# Side-chain swaps in a minibinder against a VbhA domain protein

The target was an antitoxin VbhA domain-containing protein from Actinomycetes.

Target sequence: MTEQRSSEEFEAVQNVVDRVTSWQDGATEGTVHEELQRGFLAAGVTVSEEDTARLADAIESRHGAVDAQAVLG

Starting binder sequence: SPSRKELRKLLKKAQRKIAKFRRKLNREWDQLIKRNVKSAKAKGPAALRALLRKAKKFRKRLKKEWDKLKRRRNRLRRALA

Computed backbone of the complex, before any changes:
Amino acid sequence: MTEQRSSEEFEAVQNVVDRVTSWQDGATEGTVHEELQRGFLAAGVTVSEEDTARLADAIESRHGAVDAQAVLG
Amino acid sequence: SPSRKELRKLLKKAQRKIAKFRRKLNREWDQLIKRNVKSAKAKGPAALRALLRKAKKFRKRLKKEWDKLKRRRNRLRRALA
Repeated sequence: MTEQRSSEEFEAVQNVVDRVTSWQDGATEGTVHEELQRGFLAAGVTVSEEDTARLADAIESRHGAVDAQAVLG
Repeated sequence: SPSRKELRKLLKKAQRKIAKFRRKLNREWDQLIKRNVKSAKAKGPAALRALLRKAKKFRKRLKKEWDKLKRRRNRLRRALA
């Protein structure tokens, strides 16, 4: 159970979140959850399924930027 | 004054351009990160942070073209409403 993320890891998570939110306007090619997983894998950050689901729910419920640290906190 | 049929064709084309642009940008973002993240992690937190800033700048630099594509699609949608 690895819980503590460095500020650099949160920046990486935030970068992935921003990529997903920036390009999801109006057209869905995959789930938000799937796009998050792809970005986390590319960036080499470990995010649990539960935390990925929390981020996906936040992205889908908002019409603006999502702050990953606030969601996962 | 284009016909409604012509407007629907233009809207479909605009939607395809948005999808293609999104796929290209995701692919280029993945390449930027994948090519550099291992080296940046080995160099330490400052190098990783610099890489993440570069990825953020890449996204922001292309936001202008993304917004242009969205505006064209939205204009066509309104014309068909």

All structures and changes in binding described here were predicted by a computational model, and none was measured.

Round 1 swapped the binder's lysine 34 to alanine. The lysine, on the first helix, had rested against the target's Ala42. Computed binding stayed about level, so the starting design remained the baseline. Alanine only grazed Ala42, which suggested that the long side chain and its positive charge were dispensable.

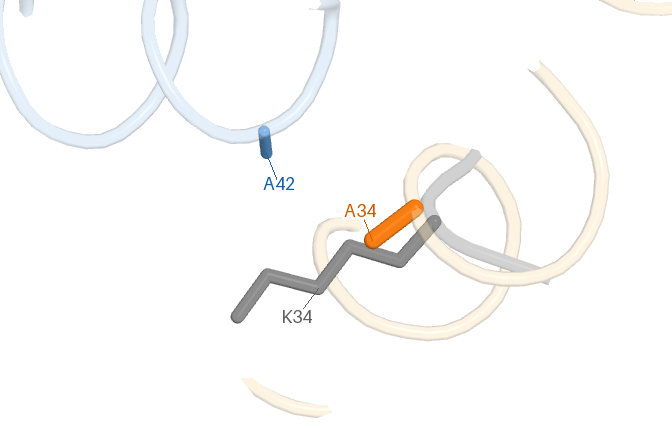
Lysine 34 to alanine beside the target's Ala42, with the old side chain in gray, the new one in orange and the target in blue. Dashes in these pictures mark polar contacts in a single prediction; the text counts only contacts that most of the models share.

Round 2 changed alanine 55 to serine on the binder's second helix, where the alanine had just brushed the target's Asn15. The variant ranked far worse and was dropped. The model could not place it reliably, leaving no contacts to interpret. Serine may have been too polar for the spot, or less supportive of the helix.

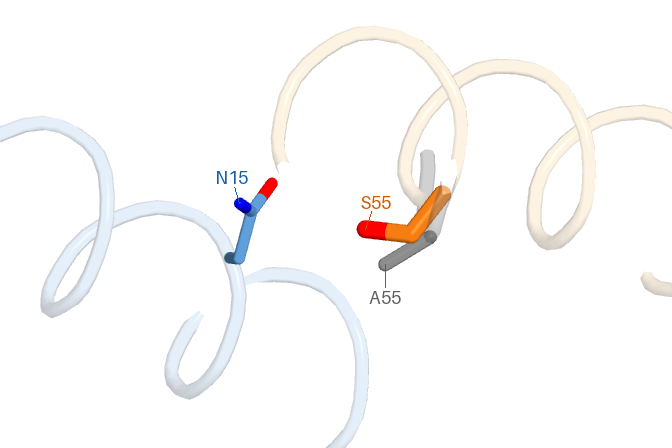
Alanine 55 to serine, with the target's Asn15.

In round 3, the swap was tryptophan 29 to histidine. This first-helix tryptophan had lain against the target's Asn15, Val16 and Arg19 and hydrogen-bonded to Asn15. The variant outperformed the start in silico and became the baseline. Histidine kept only the Arg19 contact. Elsewhere, the binder's Val37 and Lys41 reached the target's Ala43, while Arg49 lost the target's Glu8 and Leu52 lost a backbone hydrogen bond to Asn15. The smaller ring may have let the helix settle closer to Ala43.

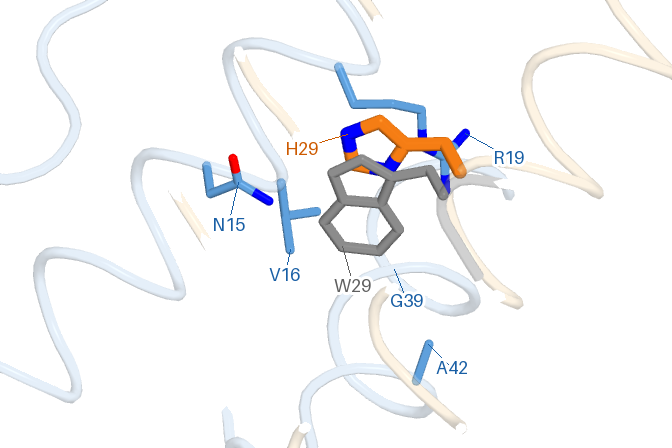
Tryptophan 29 to histidine, with the target's Asn15, Val16 and Arg19.

Round 4 took the binder's lysine 34 to aspartate, reversing the charge next to the target's Ala42. The predicted loss was large, and no dependable binding arrangement emerged. Since alanine had been tolerated, losing the lysine was an unlikely cause. Aspartate may have been repelled by this acidic target, or may have weakened the helix.

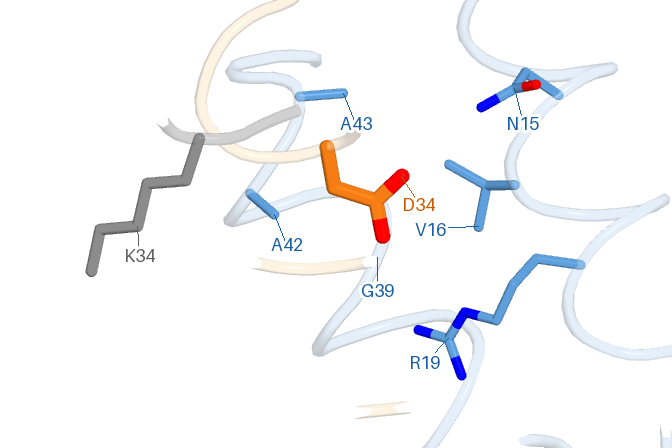
Lysine 34 to aspartate, overlaid on the baseline's pose, with the target's Gly39, Ala42 and Ala43.

Round 5 changed lysine 56 to glutamine on the second helix, where the lysine had only skimmed the target's Asn15. The ranking hardly moved, and the baseline stood. Glutamine made no lasting contact, consistent with a position that contributed little to the interface.

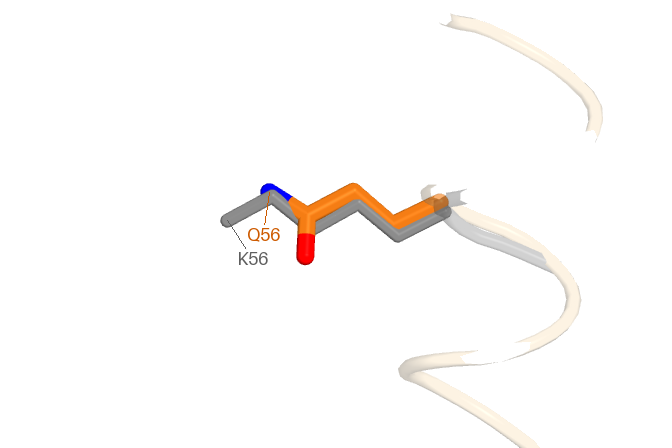
Lysine 56 to glutamine, with no target residue near enough to draw.

Round 6 combined three first-helix swaps: arginine 22 to tyrosine, leucine 25 to lysine and asparagine 26 to tryptophan. All three original residues had touched the target's Trp23, the asparagine through a hydrogen bond. It had also bonded to the target's Glu35 and leaned on Arg19.

Computed binding fell sharply. Tyr22 gained a hydrogen bond to Glu35, but Trp26 made neither of the asparagine's bonds and Lys25 scarcely reached Trp23. The binder's Arg59 also lost its Trp23 contact and its salt bridge to the target's Asp18. The fit around Trp23 had probably been disturbed, though no single swap could be blamed.

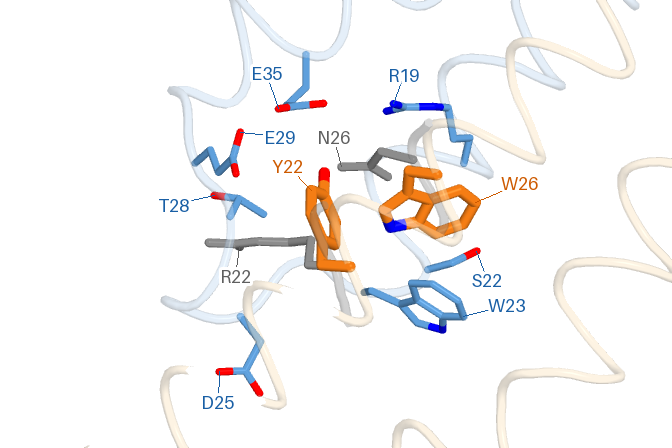
Arginine 22 to tyrosine and asparagine 26 to tryptophan, with the target's Arg19, Trp23, Thr28 and Glu35.

Round 7 changed serine 1 to glycine, histidine 29 to phenylalanine and tryptophan 66 to phenylalanine. The serine, at the binder's tip, had no regular partner. The histidine had touched the target's Arg19, and the second-helix tryptophan its Trp23 and Asp25.

The variant ranked about even with the baseline and was not kept. Phe66 retained both contacts, and Phe29 touched Arg19 and Trp23, so other aromatic rings seemed workable, at least together. The binder's Arg59 lost its bonds to the target's Asn15 and Asp18 without an evident net cost.

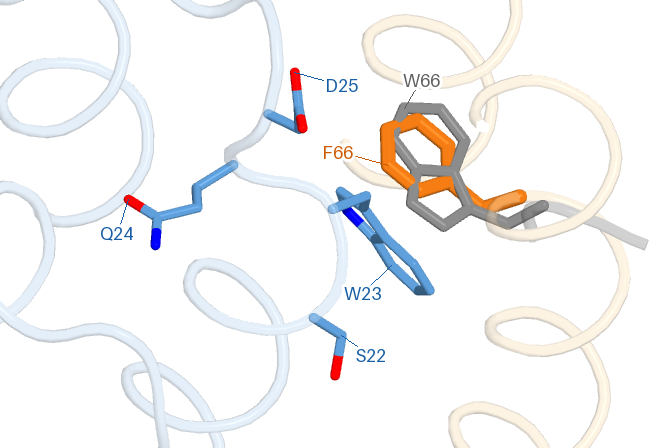
Tryptophan 66 to phenylalanine, with the target's Ser22, Trp23, Gln24 and Asp25.

Round 8 swapped the binder's alanine 55 to leucine, at its glancing contact with the target's Asn15. By the model, this design was far less likely to bind. Leucine pressed against Asn15, but the binder's Val37 and Lys41 lost the target's Ala43, and Asn26 no longer rested on the target's Arg19. The added bulk may have pushed the partners out of alignment. Together with the serine result, this suggested a spot suited to a small, nonpolar residue.

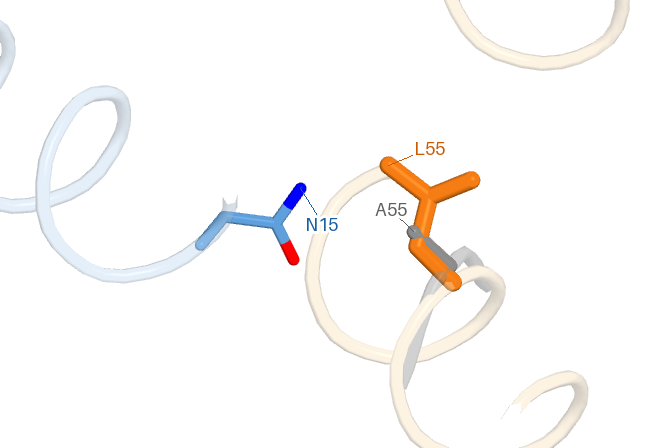
Alanine 55 to leucine, with the target's Asn15.

Round 9 changed arginine 59 to asparagine on the second helix. The arginine had stretched along the target's Arg19 and Trp23, hydrogen-bonded to Asn15 and formed a salt bridge with Asp18. The variant underperformed badly in silico. Asparagine still touched Arg19 and Trp23 but made neither polar link, and the binder's Asn26 and Lys41 each lost a hydrogen bond. Because round 7 had shed the same Arg59 links harmlessly, the arginine's length and its effect on the wider fit may have mattered more.

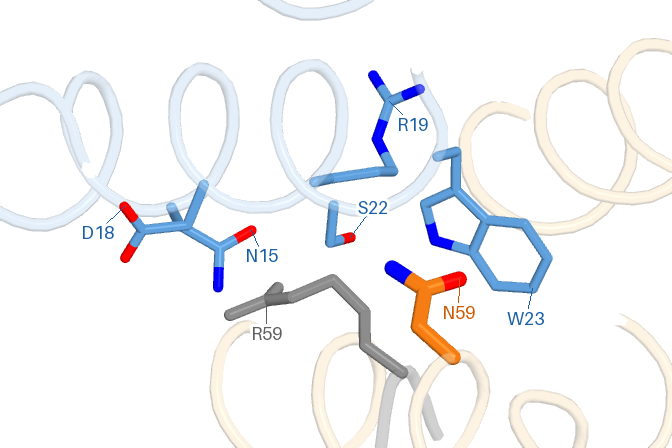
Arginine 59 to asparagine, with the target's Asn15, Asp18, Arg19 and Trp23.

Round 10 took lysine 70 to arginine, farther along the second helix, where the lysine had faint contact with the target's Gln24 and Asp25. Predicted binding was essentially unchanged, and the lysine stayed. Arginine formed a salt bridge with Asp25, but such pairs often add little when water competes for the charges.

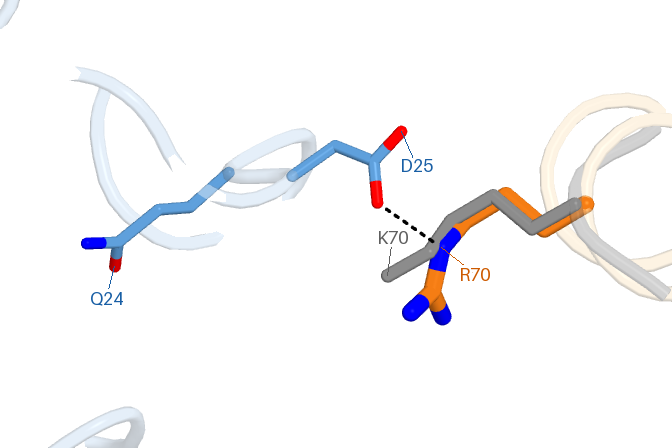
Lysine 70 to arginine, with the target's Gln24 and Asp25.

Round 11 brought together histidine 29 to tyrosine, isoleucine 33 to tyrosine and alanine 55 to asparagine. These binder residues had touched the target's Arg19, Ala43 and, lightly, Asn15, respectively. The result was a large predicted loss, with no trustworthy placement on the target. The tyrosines may have crowded the interface, although the earlier results at position 55 made the asparagine a suspect too.

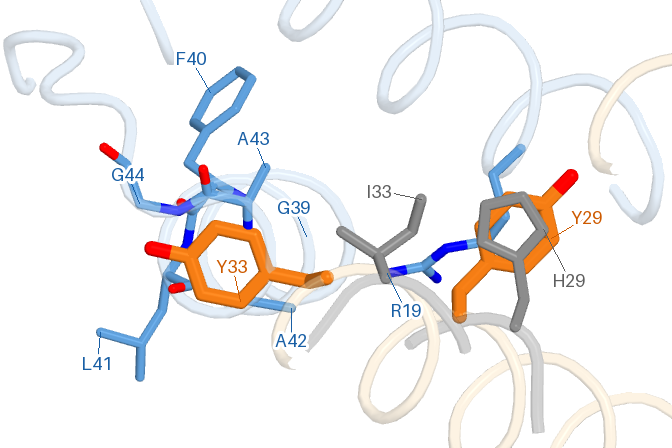
Histidine 29 to tyrosine and isoleucine 33 to tyrosine, overlaid on the baseline's pose, with the target's Arg19, Ala42 and Ala43.

Round 12 swapped isoleucine 18 to methionine on the first helix, where the isoleucine had only just reached the target's Asp25. Computed binding went up, and Met18 joined His29 in the baseline. Methionine made the same marginal contact, so the contacts did not explain the gain.

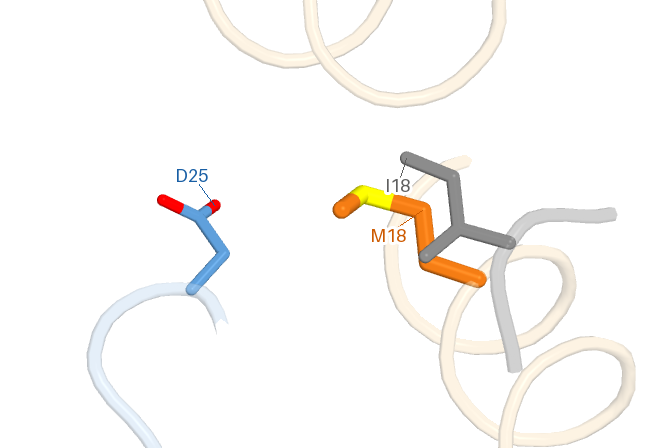
Isoleucine 18 to methionine, with the target's Asp25.

Round 13 changed the binder's lysine 34 to alanine, lysine 41 to arginine and lysine 70 to arginine. On the target, Lys34 had touched Ala42, Lys41 had hydrogen-bonded to the backbone of Ala43 and Gly44, and Lys70 had rested against Asp25.

The combination ranked better, and all three swaps entered the baseline. Ala34 and Arg70 kept the same partners, while Arg41 kept only the Ala43 bond, so the contacts offered no clear reason. The swaps at 34 and 70 had each been neutral on earlier baselines, but Arg41 had not been tested alone, and the credit belonged to the set.

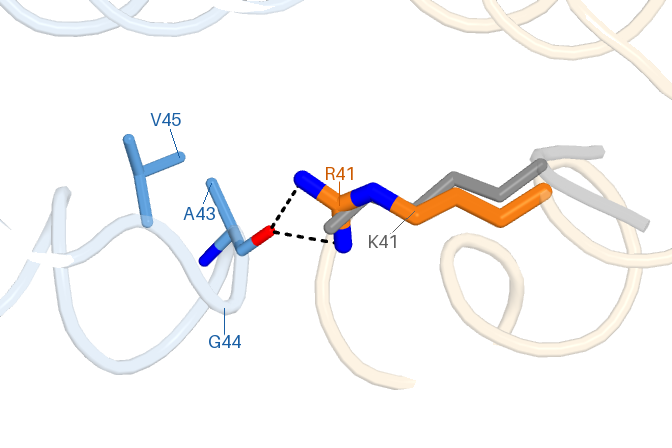
Lysine 41 to arginine, with the target's Ala43, Gly44 and Val45.

Round 14 swapped aspartate 30 to alanine, arginine 49 to histidine and lysine 56 to leucine. The binder's Asp30 and Arg49, one on each helix, had formed salt bridges with the target's Arg19 and Glu11, respectively, while Lys56 had grazed its Asn15. The design was much less likely to bind by the model, which found no convincing way to seat it. Removing both charge pairs was a plausible cause, though the three swaps could not be separated.

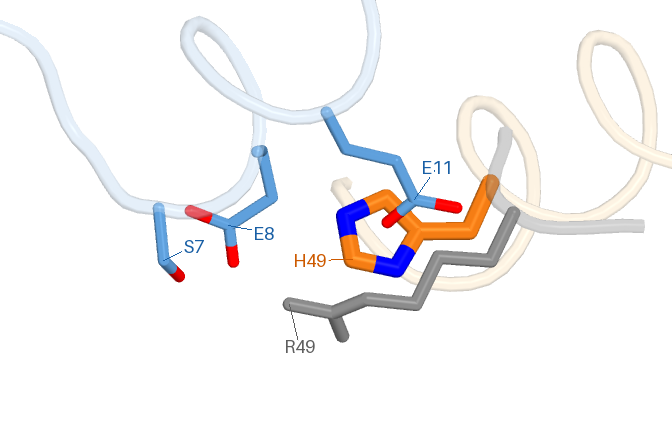
Arginine 49 to histidine, with the target's Ser7, Glu8 and Glu11.

Round 15 changed arginine 77 to lysine near the end of the second helix, where the arginine had no persistent contact with the target. Computed binding held steady, and the baseline was kept. Lysine found no partner either, and keeping the same charge away from the interface probably changed little.

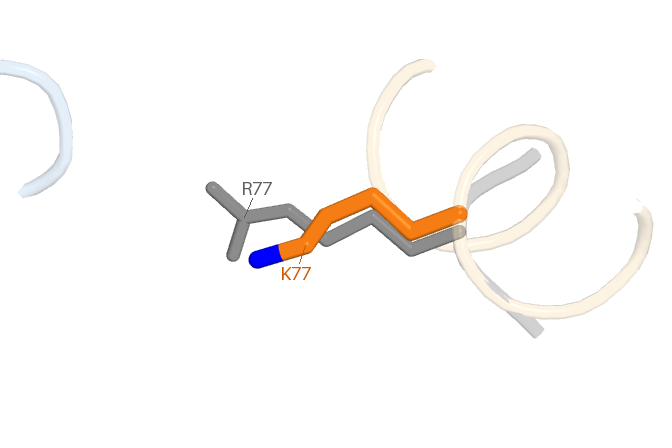
Arginine 77 to lysine, with no target residue close enough to show.

Round 16 took the binder's arginine 41 to glycine. The arginine had hydrogen-bonded to the backbone of the target's Ala43. This variant ranked far below the baseline. Glycine made no stable contact, and the binder's Arg22 and Phe58 came away from the target's Ala27 and Trp23, respectively. The swap probably removed an anchor, and glycine's flexibility may also have loosened the first helix.

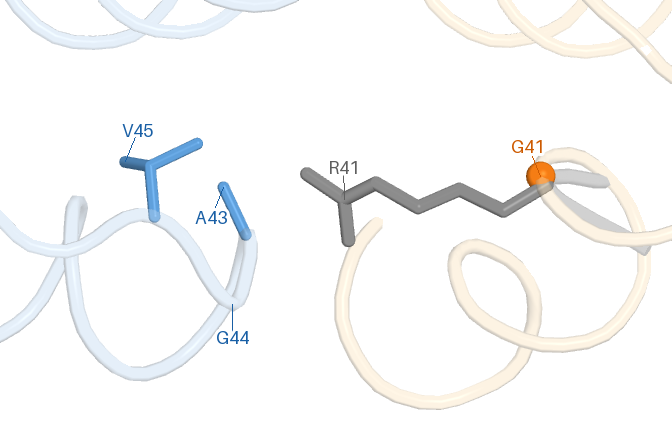
Arginine 41 to glycine, with the target's Ala43, Gly44 and Val45.

Round 17 combined leucine 25 to glutamine, valine 37 to tyrosine and tryptophan 66 to leucine. The binder's Leu25 and Trp66 had both lain against the target's Trp23, with Trp66 also touching Asp25, and Val37 had met the target's Ala43.

A steep predicted loss followed. Gln25 lost steady contact, Leu66 kept only Trp23, and Tyr37 additionally reached the target's Ala12. The binder's Arg41 lost its backbone bond, and Arg22 its salt bridge to the target's Glu35. Thinner cover over Trp23 and crowding near Ala43 could both have contributed.

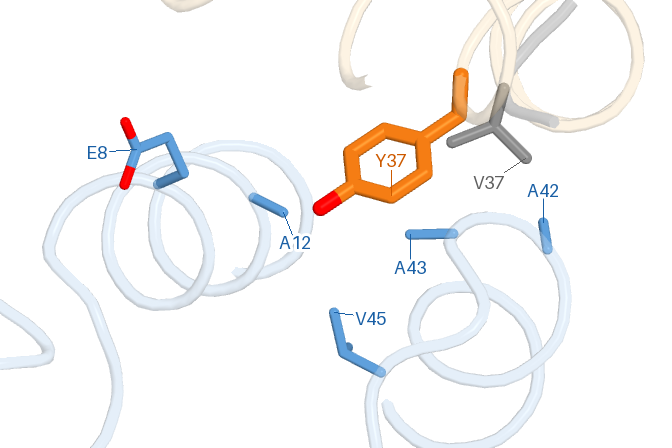
Valine 37 to tyrosine, with the target's Ala12, Ala42 and Ala43.

Round 18 changed leucine 25 to phenylalanine, histidine 29 to glutamine and aspartate 30 to glutamine, all on the first helix. The leucine had touched the target's Trp23, and the other two its Arg19, the aspartate through a salt bridge.

The variant underperformed by a wide margin in silico. Both glutamines touched Arg19, but neither offered it a negative charge. Phe25 shifted to the target's Ser22, and the binder's Asn26 and Phe58 lost their links to Trp23. The combined cost likely came from a poorer fit at both Arg19 and Trp23.

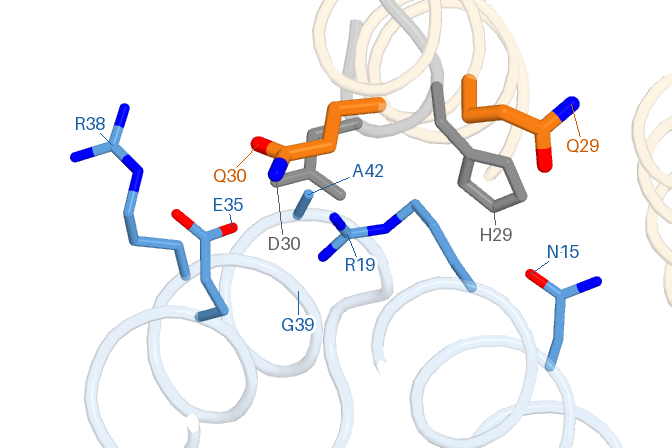
Aspartate 30 to glutamine and histidine 29 to glutamine, with the target's Asn15, Arg19 and Ala42.

The best design overall was the baseline from round 13, which ranked far better than the start. It carried isoleucine 18 to methionine, tryptophan 29 to histidine, lysine 34 to alanine, lysine 41 to arginine and lysine 70 to arginine, and its interface was predicted with confidence.

Final binder sequence: SPSRKELRKLLKKAQRKMAKFRRKLNREHDQLIARNVKSARAKGPAALRALLRKAKKFRKRLKKEWDKLRRRRNRLRRALA

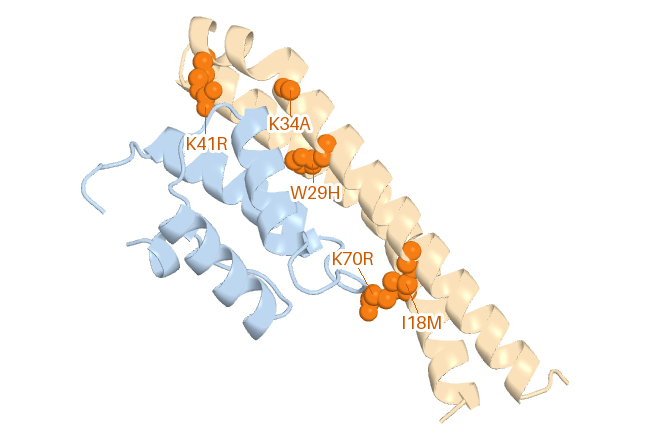
The final complex, with the target in pale blue, the binder in pale orange and the side chains that differ from the start as orange spheres.

The predictions favored a binder that surrounded the target's Trp23 with nonpolar side chains at Leu25, Phe58 and Trp66, long arginines at 22 and 59, and a hydrogen-bonding Asn26. They also favored matched charges: the binder's Asp30 with the target's Arg19, and its Arg22, Arg49, Arg59 and Arg73 with the target's Glu35, Glu11, Asp18 and Asp25, respectively. Of these binder positions, only 59 was tested alone, so the others' individual worth remained uncertain.

Near the target's Ala43, the preferred binder had compact hydrophobic residues at 33 and 37 and a long, positive side chain at 41 that reached the backbone. Histidine was favored over tryptophan at 29, and methionine over isoleucine at 18. The predictions argued against aspartate at 34, glycine at 41, a short side chain at 59, and larger or more polar replacements for alanine at 55.